# Refining an antibody Fv against the toxin RelE

The starting antibody covered a patch of β-strands and an adjoining loop on RelE, an addiction module toxin from Thermodesulfobacteriota. The patch offered aliphatic and aromatic side chains, exposed backbone and a few charges.

Target: MSQRQLKQSLEYKQKIREYAKNLSKRYRPEIAGVFIKDVGLAQKRISDNNEVGTSVPYIMLGQQVVLRELYFTSGAAKYCIVYDIFDDHLGLVTLWHGTGARAADDLVRLWKR

Starting Fv: VH: QVQLVQSGAEVKKPGSSVKVSCKASGGTLSNSLISWVRQAPGQGLEWMGWILPGVGSTNYAQKFQGRVIITADESSNTAYMELNSLKSEDTAVYYCAKSPDLQPGFLIRIRIDGFDIWGQGTMVTVSS VL: DIVLTQTPLSLPVSLGDQASISCRSSQSLLHPDGNTYLHWYLQKPGQSPKLLIYKVSNRASGVPDRFSGSGSGTDFTLKISRVEAEDLGVYFCSQTTPTTVATFGAGTKLELK

All structures and effects of edits were inferred by computer modelling, not measured. Residues are numbered sequentially along each chain, without an antibody numbering scheme. Each round was compared with the reference, the best design up to that point.

## Round 1

Checked in silico, heavy G105H + L107Q looked like a downgrade. In CDR-H3, heavy L107 had packed against target Y58 and M60, while heavy G105 had no lasting contact. The variant could not be placed reliably. Polar glutamine may have suited that hydrophobic spot poorly, or the loop may have needed glycine's flexibility.

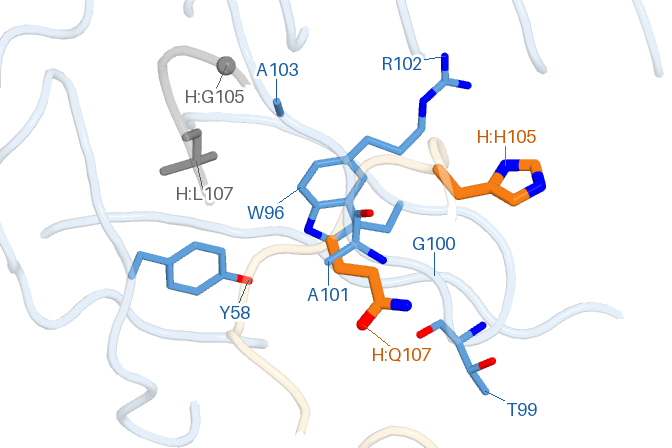
Heavy G105H + L107Q overlaid on the reference pose near target Y58 and W96, with old side chains gray, new ones orange and target residues blue. Here and below, any dashes link polar atoms that lie close in one sampled model; some don't hold up in repeat predictions, and the text doesn't count them.

## Round 2

For heavy T58L + R109Y, the prediction against RelE was unfavorable. Heavy R109 had lain against target Y58 and formed a salt bridge with target E69, whereas heavy T58 in CDR-H2 only grazed target Q64. No dependable pose emerged, plausibly because tyrosine cannot supply the positive charge.

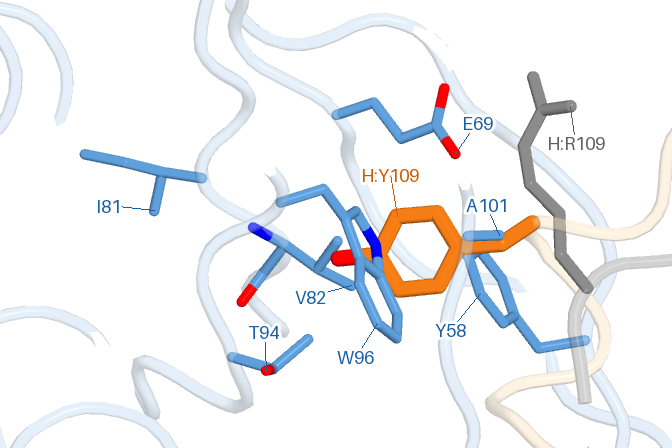
Heavy R109Y overlaid on the reference pose near target Y58, E69 and W96.

## Round 3

Carrying heavy L107H + R109K, the modelled complex appeared less stable than the reference, and its geometry was uncertain. Lysine kept the charge, but lacks arginine's flat, multiply hydrogen-bonding tip. Either that difference or polar histidine beside target Y58 and M60 could have been responsible.

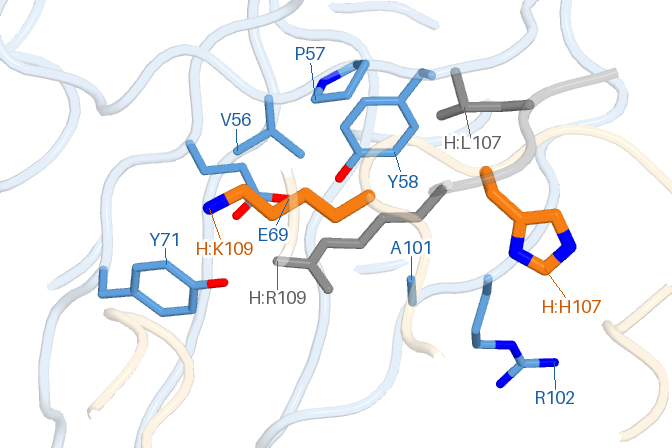
Heavy L107H + R109K overlaid on the reference pose near target Y58 and E69.

## Round 4

Heavy T58L + I110S was expected to lower affinity. Heavy I110 had rested across target P57, Y58 and I59, a surface that small, polar serine would struggle to cover. The variant had no trustworthy pose, and heavy T58L, also present in round 2, could have contributed.

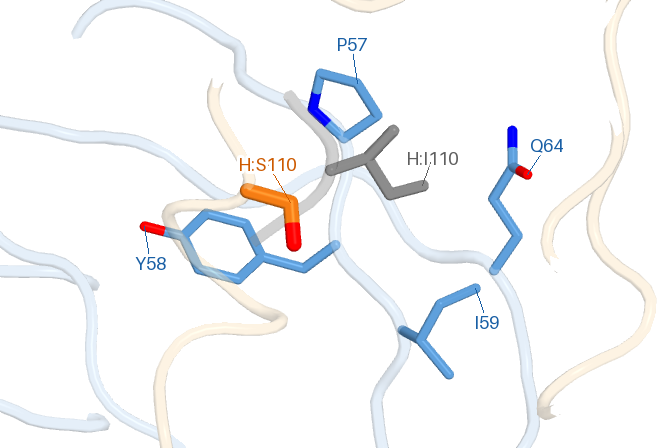
Heavy I110S overlaid on the reference pose near target P57, Y58 and I59.

## Round 5

Taken together, heavy V55K + G105L + I108F appeared to disfavor binding in the model. Heavy V55 in CDR-H2 had touched target I59 and G62. Heavy I108 had both packed against target I59 and hydrogen-bonded to it, backbone to backbone. Larger side chains may have crowded this pairing, though the placement was too uncertain to tell.

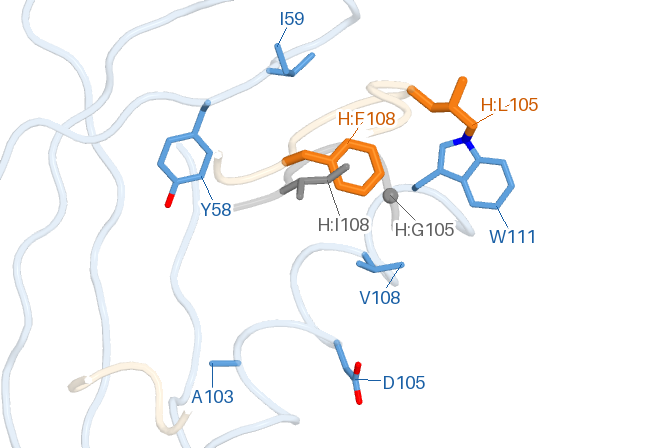
Heavy I108F + G105L, with target Y58, I59 and V108.

## Round 6

In silico, heavy V55L + F106L + I110E looked like a probable downgrade, with no settled pose. Heavy F106 had met target L61 through packing and a backbone hydrogen bond. Both leucines preserved hydrophobic character, so the likeliest suspect was glutamate, a charge facing target P57, Y58 and I59.

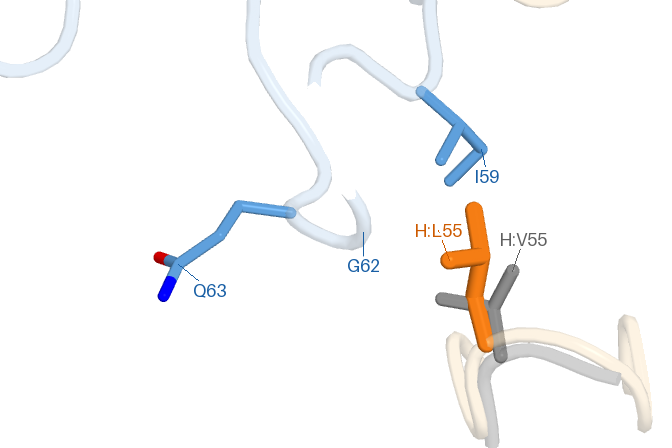
Heavy V55L overlaid on the reference pose near target I59 and G62.

## Round 7

For heavy Q103P + F106L, the prediction was strongly favorable, and this variant became the reference. Heavy L106 kept both interactions with target L61, so an aromatic ring seemed unnecessary. Heavy Q103 had brushed target A103; proline made no stable contact but may have stiffened CDR-H3.

The pose shifted, and heavy S57 gained packing and a hydrogen bond with target Q64. Heavy V55 lost target G62, heavy I108 lost its packing on target I59, and light P32 lost its backbone hydrogen bond to target K78. These exchanges did not obviously explain so large a gain.

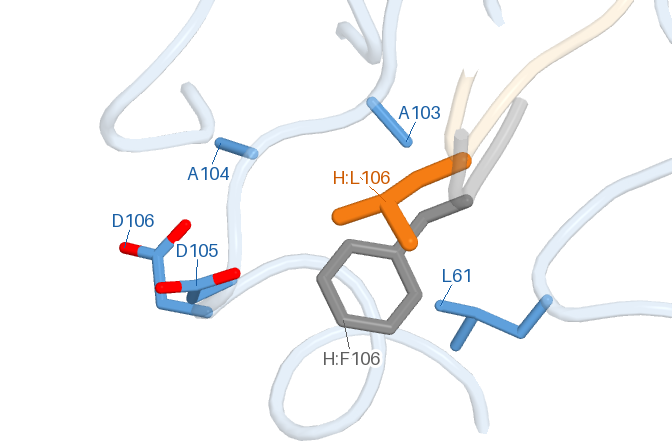
Heavy F106L, with target L61 and A104.

## Round 8

Carrying heavy I34V + light T97L, the modelled complex appeared more stable, and both edits were kept. Neither position, in CDR-H1 and CDR-L3 respectively, held a persistent target contact before or after, suggesting an indirect effect on loop shape.

As the pose moved, heavy V55 regained target G62, the heavy T58 backbone hydrogen-bonded to target Q64, and light P32 settled against target T54. Heavy S57 released target Q64, and light T100 left target P57.

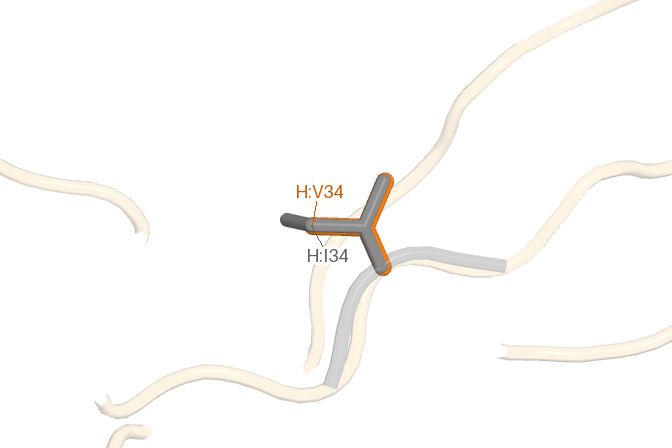
Heavy I34V, with the old binder overlaid on the new pose and no target residue near enough to draw.

## Round 9

Heavy P104M + light A102V was expected to lower affinity sharply. Neither CDR3 position engaged the target consistently in either design, and heavy R109 even added packing with target E69. The contacts left the loss unexplained, although removing proline may have loosened CDR-H3.

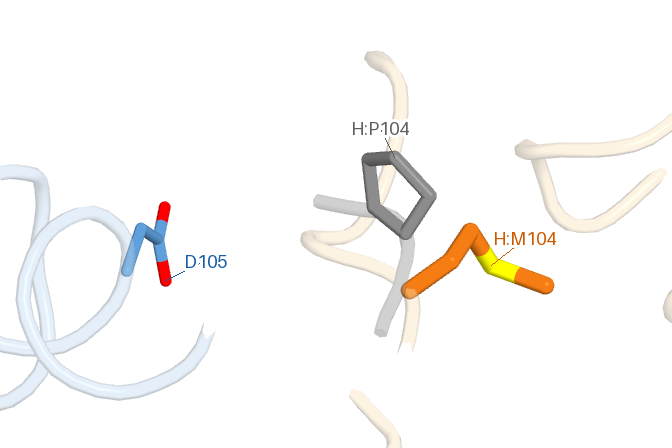
Heavy P104M, with target D105.

## Round 10

As a group, heavy V55N + L106Q + R109N appeared to disfavor binding strongly, and no reliable pose was predicted. Polar amides replaced hydrophobic side chains facing target I59 and L61. Asparagine also lacked the charge and reach with which heavy R109 had engaged target V56, Y58 and E69.

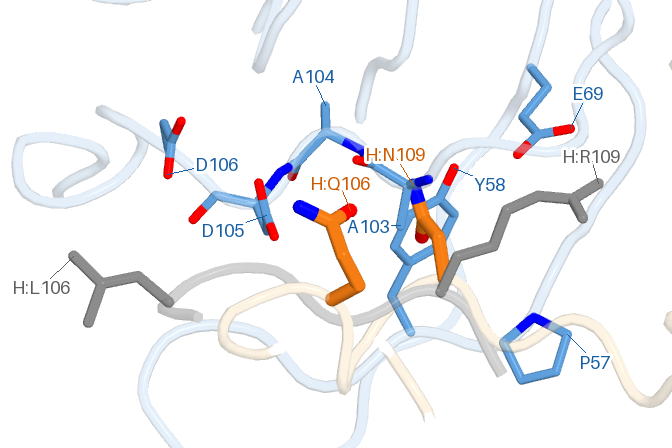
Heavy R109N + L106Q overlaid on the reference pose near target Y58, E69 and A104.

## Round 11

Checked in silico, heavy R109H + light T99V looked like a major downgrade, with an unresolved pose. Short, mostly neutral histidine was unlikely to preserve the salt bridge to target E69. Light T99 in CDR-L3 had packed against target V56 and P57; valine matched its shape but removed its hydroxyl.

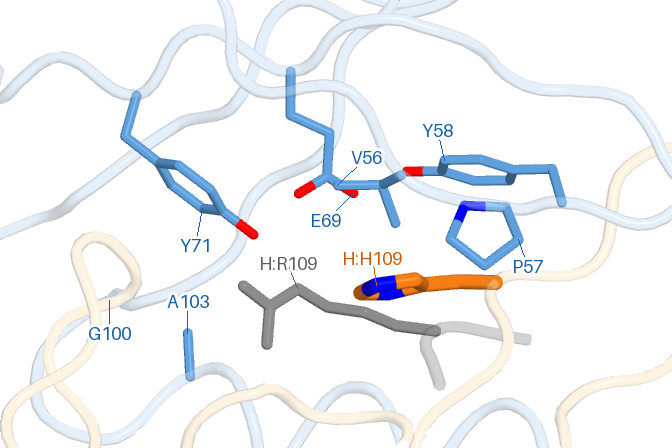
Heavy R109H, with target V56, Y58 and E69.

## Round 12

For heavy R111Q + light D33Q, the prediction was essentially no effect, so the reference stayed. Heavy R111 had hydrogen-bonded to the backbone of target G100 and A101 and packed against the latter; glutamine merely skimmed target G100. In CDR-L1, light Q33 kept the contact with target Y71 but lost target G100, while heavy S57 regained packing with target Q64. The lost contacts therefore seemed dispensable.

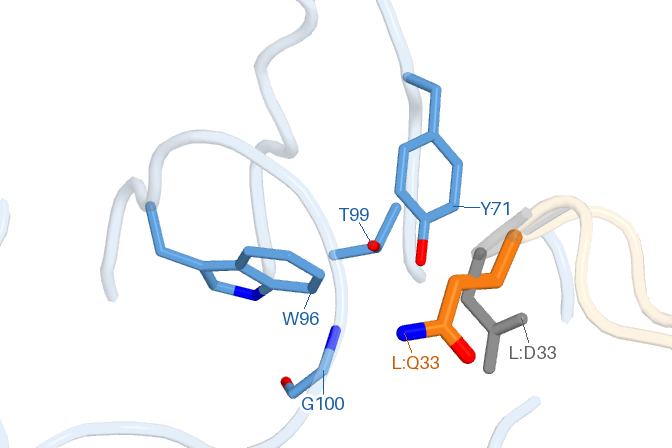
Light D33Q, with target Y71 and G100.

## Round 13

Carrying heavy V55S + light P32S + N35K, the modelled complex appeared far less stable. Heavy S55 scarcely reached target I59 and G62. Light S32 retained target Y71 and the backbone bond to target K78, but lost target T54. Light N35 had grazed target G100 and A101, whereas lysine packed against target T99.

Heavy R109 also lost target V56. Thinner packing may have outweighed a new salt bridge from heavy R111 to target E69 and renewed packing of heavy I108 on target I59.

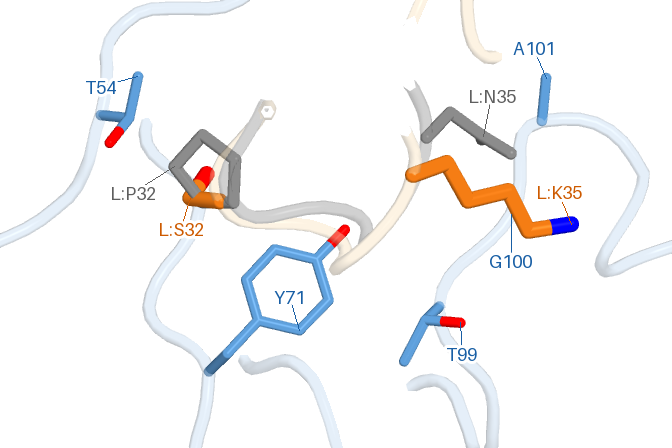
Light P32S + N35K, with target T54, Y71 and T99.

## Round 14

Heavy S57Q + I110F was expected to reduce affinity greatly. Heavy S57 had touched target I59, while heavy I110 covered target P57, Y58 and I59 and shared a backbone hydrogen bond with target P57. The variant found no convincing pose. Phenylalanine is hydrophobic too, so shape may have mattered alongside chemistry.

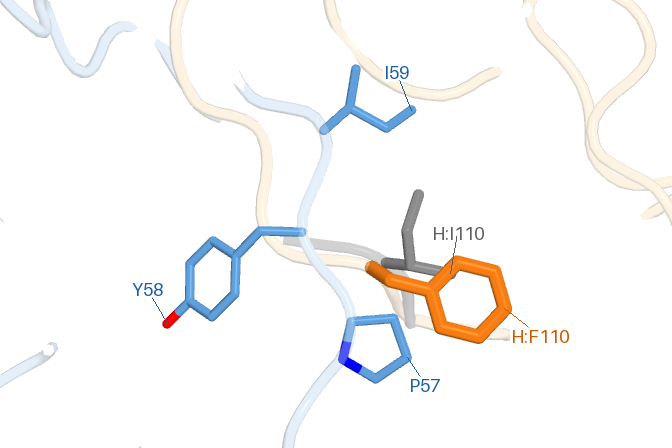
Heavy I110F, with target P57, Y58 and I59.

## Round 15

Together, heavy L29F + R111T + light T99S appeared to favor binding in the model, and all three were kept. Light S99 traded packing on target V56 and P57 for a hydrogen bond to the backbone of target S55. Heavy T111 gave up target G100 and A101, consistent with round 12, and heavy position 29 in CDR-H1 remained without steady contact.

Heavy P103 gained packing on target A104 and heavy I108 on target I59, while heavy L52 lost target I59. The new hydrogen bond and CDR-H3 packing may have helped, but no edit was isolated.

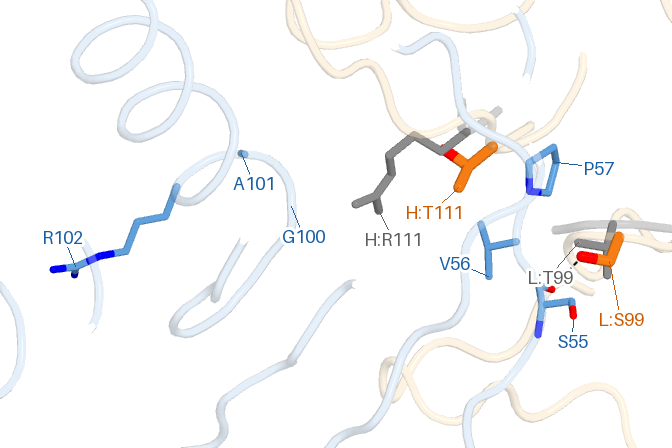
Light T99S + heavy R111T, with target S55, P57 and A101.

## What RelE wants from a binder

The round 15 design was the best overall, predicted to bind far better than the start through a confidently modelled interface. It carried heavy L29F + I34V + Q103P + F106L + R111T and light T97L + T99S.

Final Fv: VH: QVQLVQSGAEVKKPGSSVKVSCKASGGTFSNSLVSWVRQAPGQGLEWMGWILPGVGSTNYAQKFQGRVIITADESSNTAYMELNSLKSEDTAVYYCAKSPDLPPGLLIRITIDGFDIWGQGTMVTVSS VL: DIVLTQTPLSLPVSLGDQASISCRSSQSLLHPDGNTYLHWYLQKPGQSPKLLIYKVSNRASGVPDRFSGSGSGTDFTLKISRVEAEDLGVYFCSQTLPSTVATFGAGTKLELK

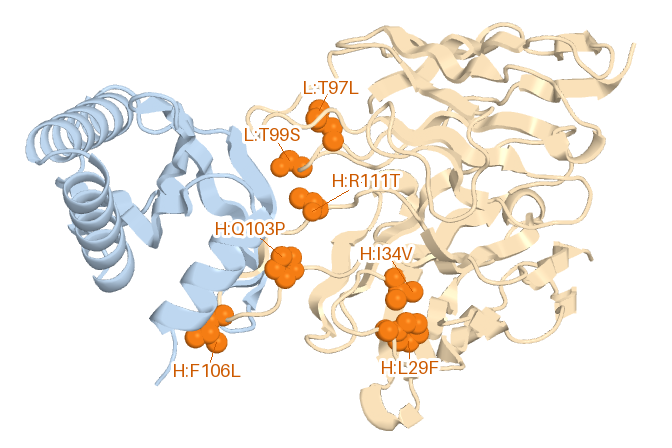
The final complex, with the target pale blue, the binder pale orange and side chains differing from the start as orange spheres.

The predictions favored a CDR-H3 running alongside the target, with heavy L106, I108 and I110 pairing backbones with target L61, I59 and P57. They favored aliphatic side chains at those heavy positions and at heavy L107, against target Y58 and M60. Heavy R109 combined packing on target V56, Y58 and W96 with the salt bridge to target E69.

Around that core, they favored compact, hydrophobic heavy V55 over target I59 and G62, light P32 against target T54 and Y71, and the small hydroxyl side chain of light S99 near target S55. Heavy 111 and light 33 seemed more tolerant.

Because edits always came in groups, individual preferences remained inferences. With that caveat, the predictions argued against replacing heavy R109, even with lysine, losing heavy P104, making heavy 55, 106, 107 or 110 polar, or putting bulky rings at heavy 108 or 110.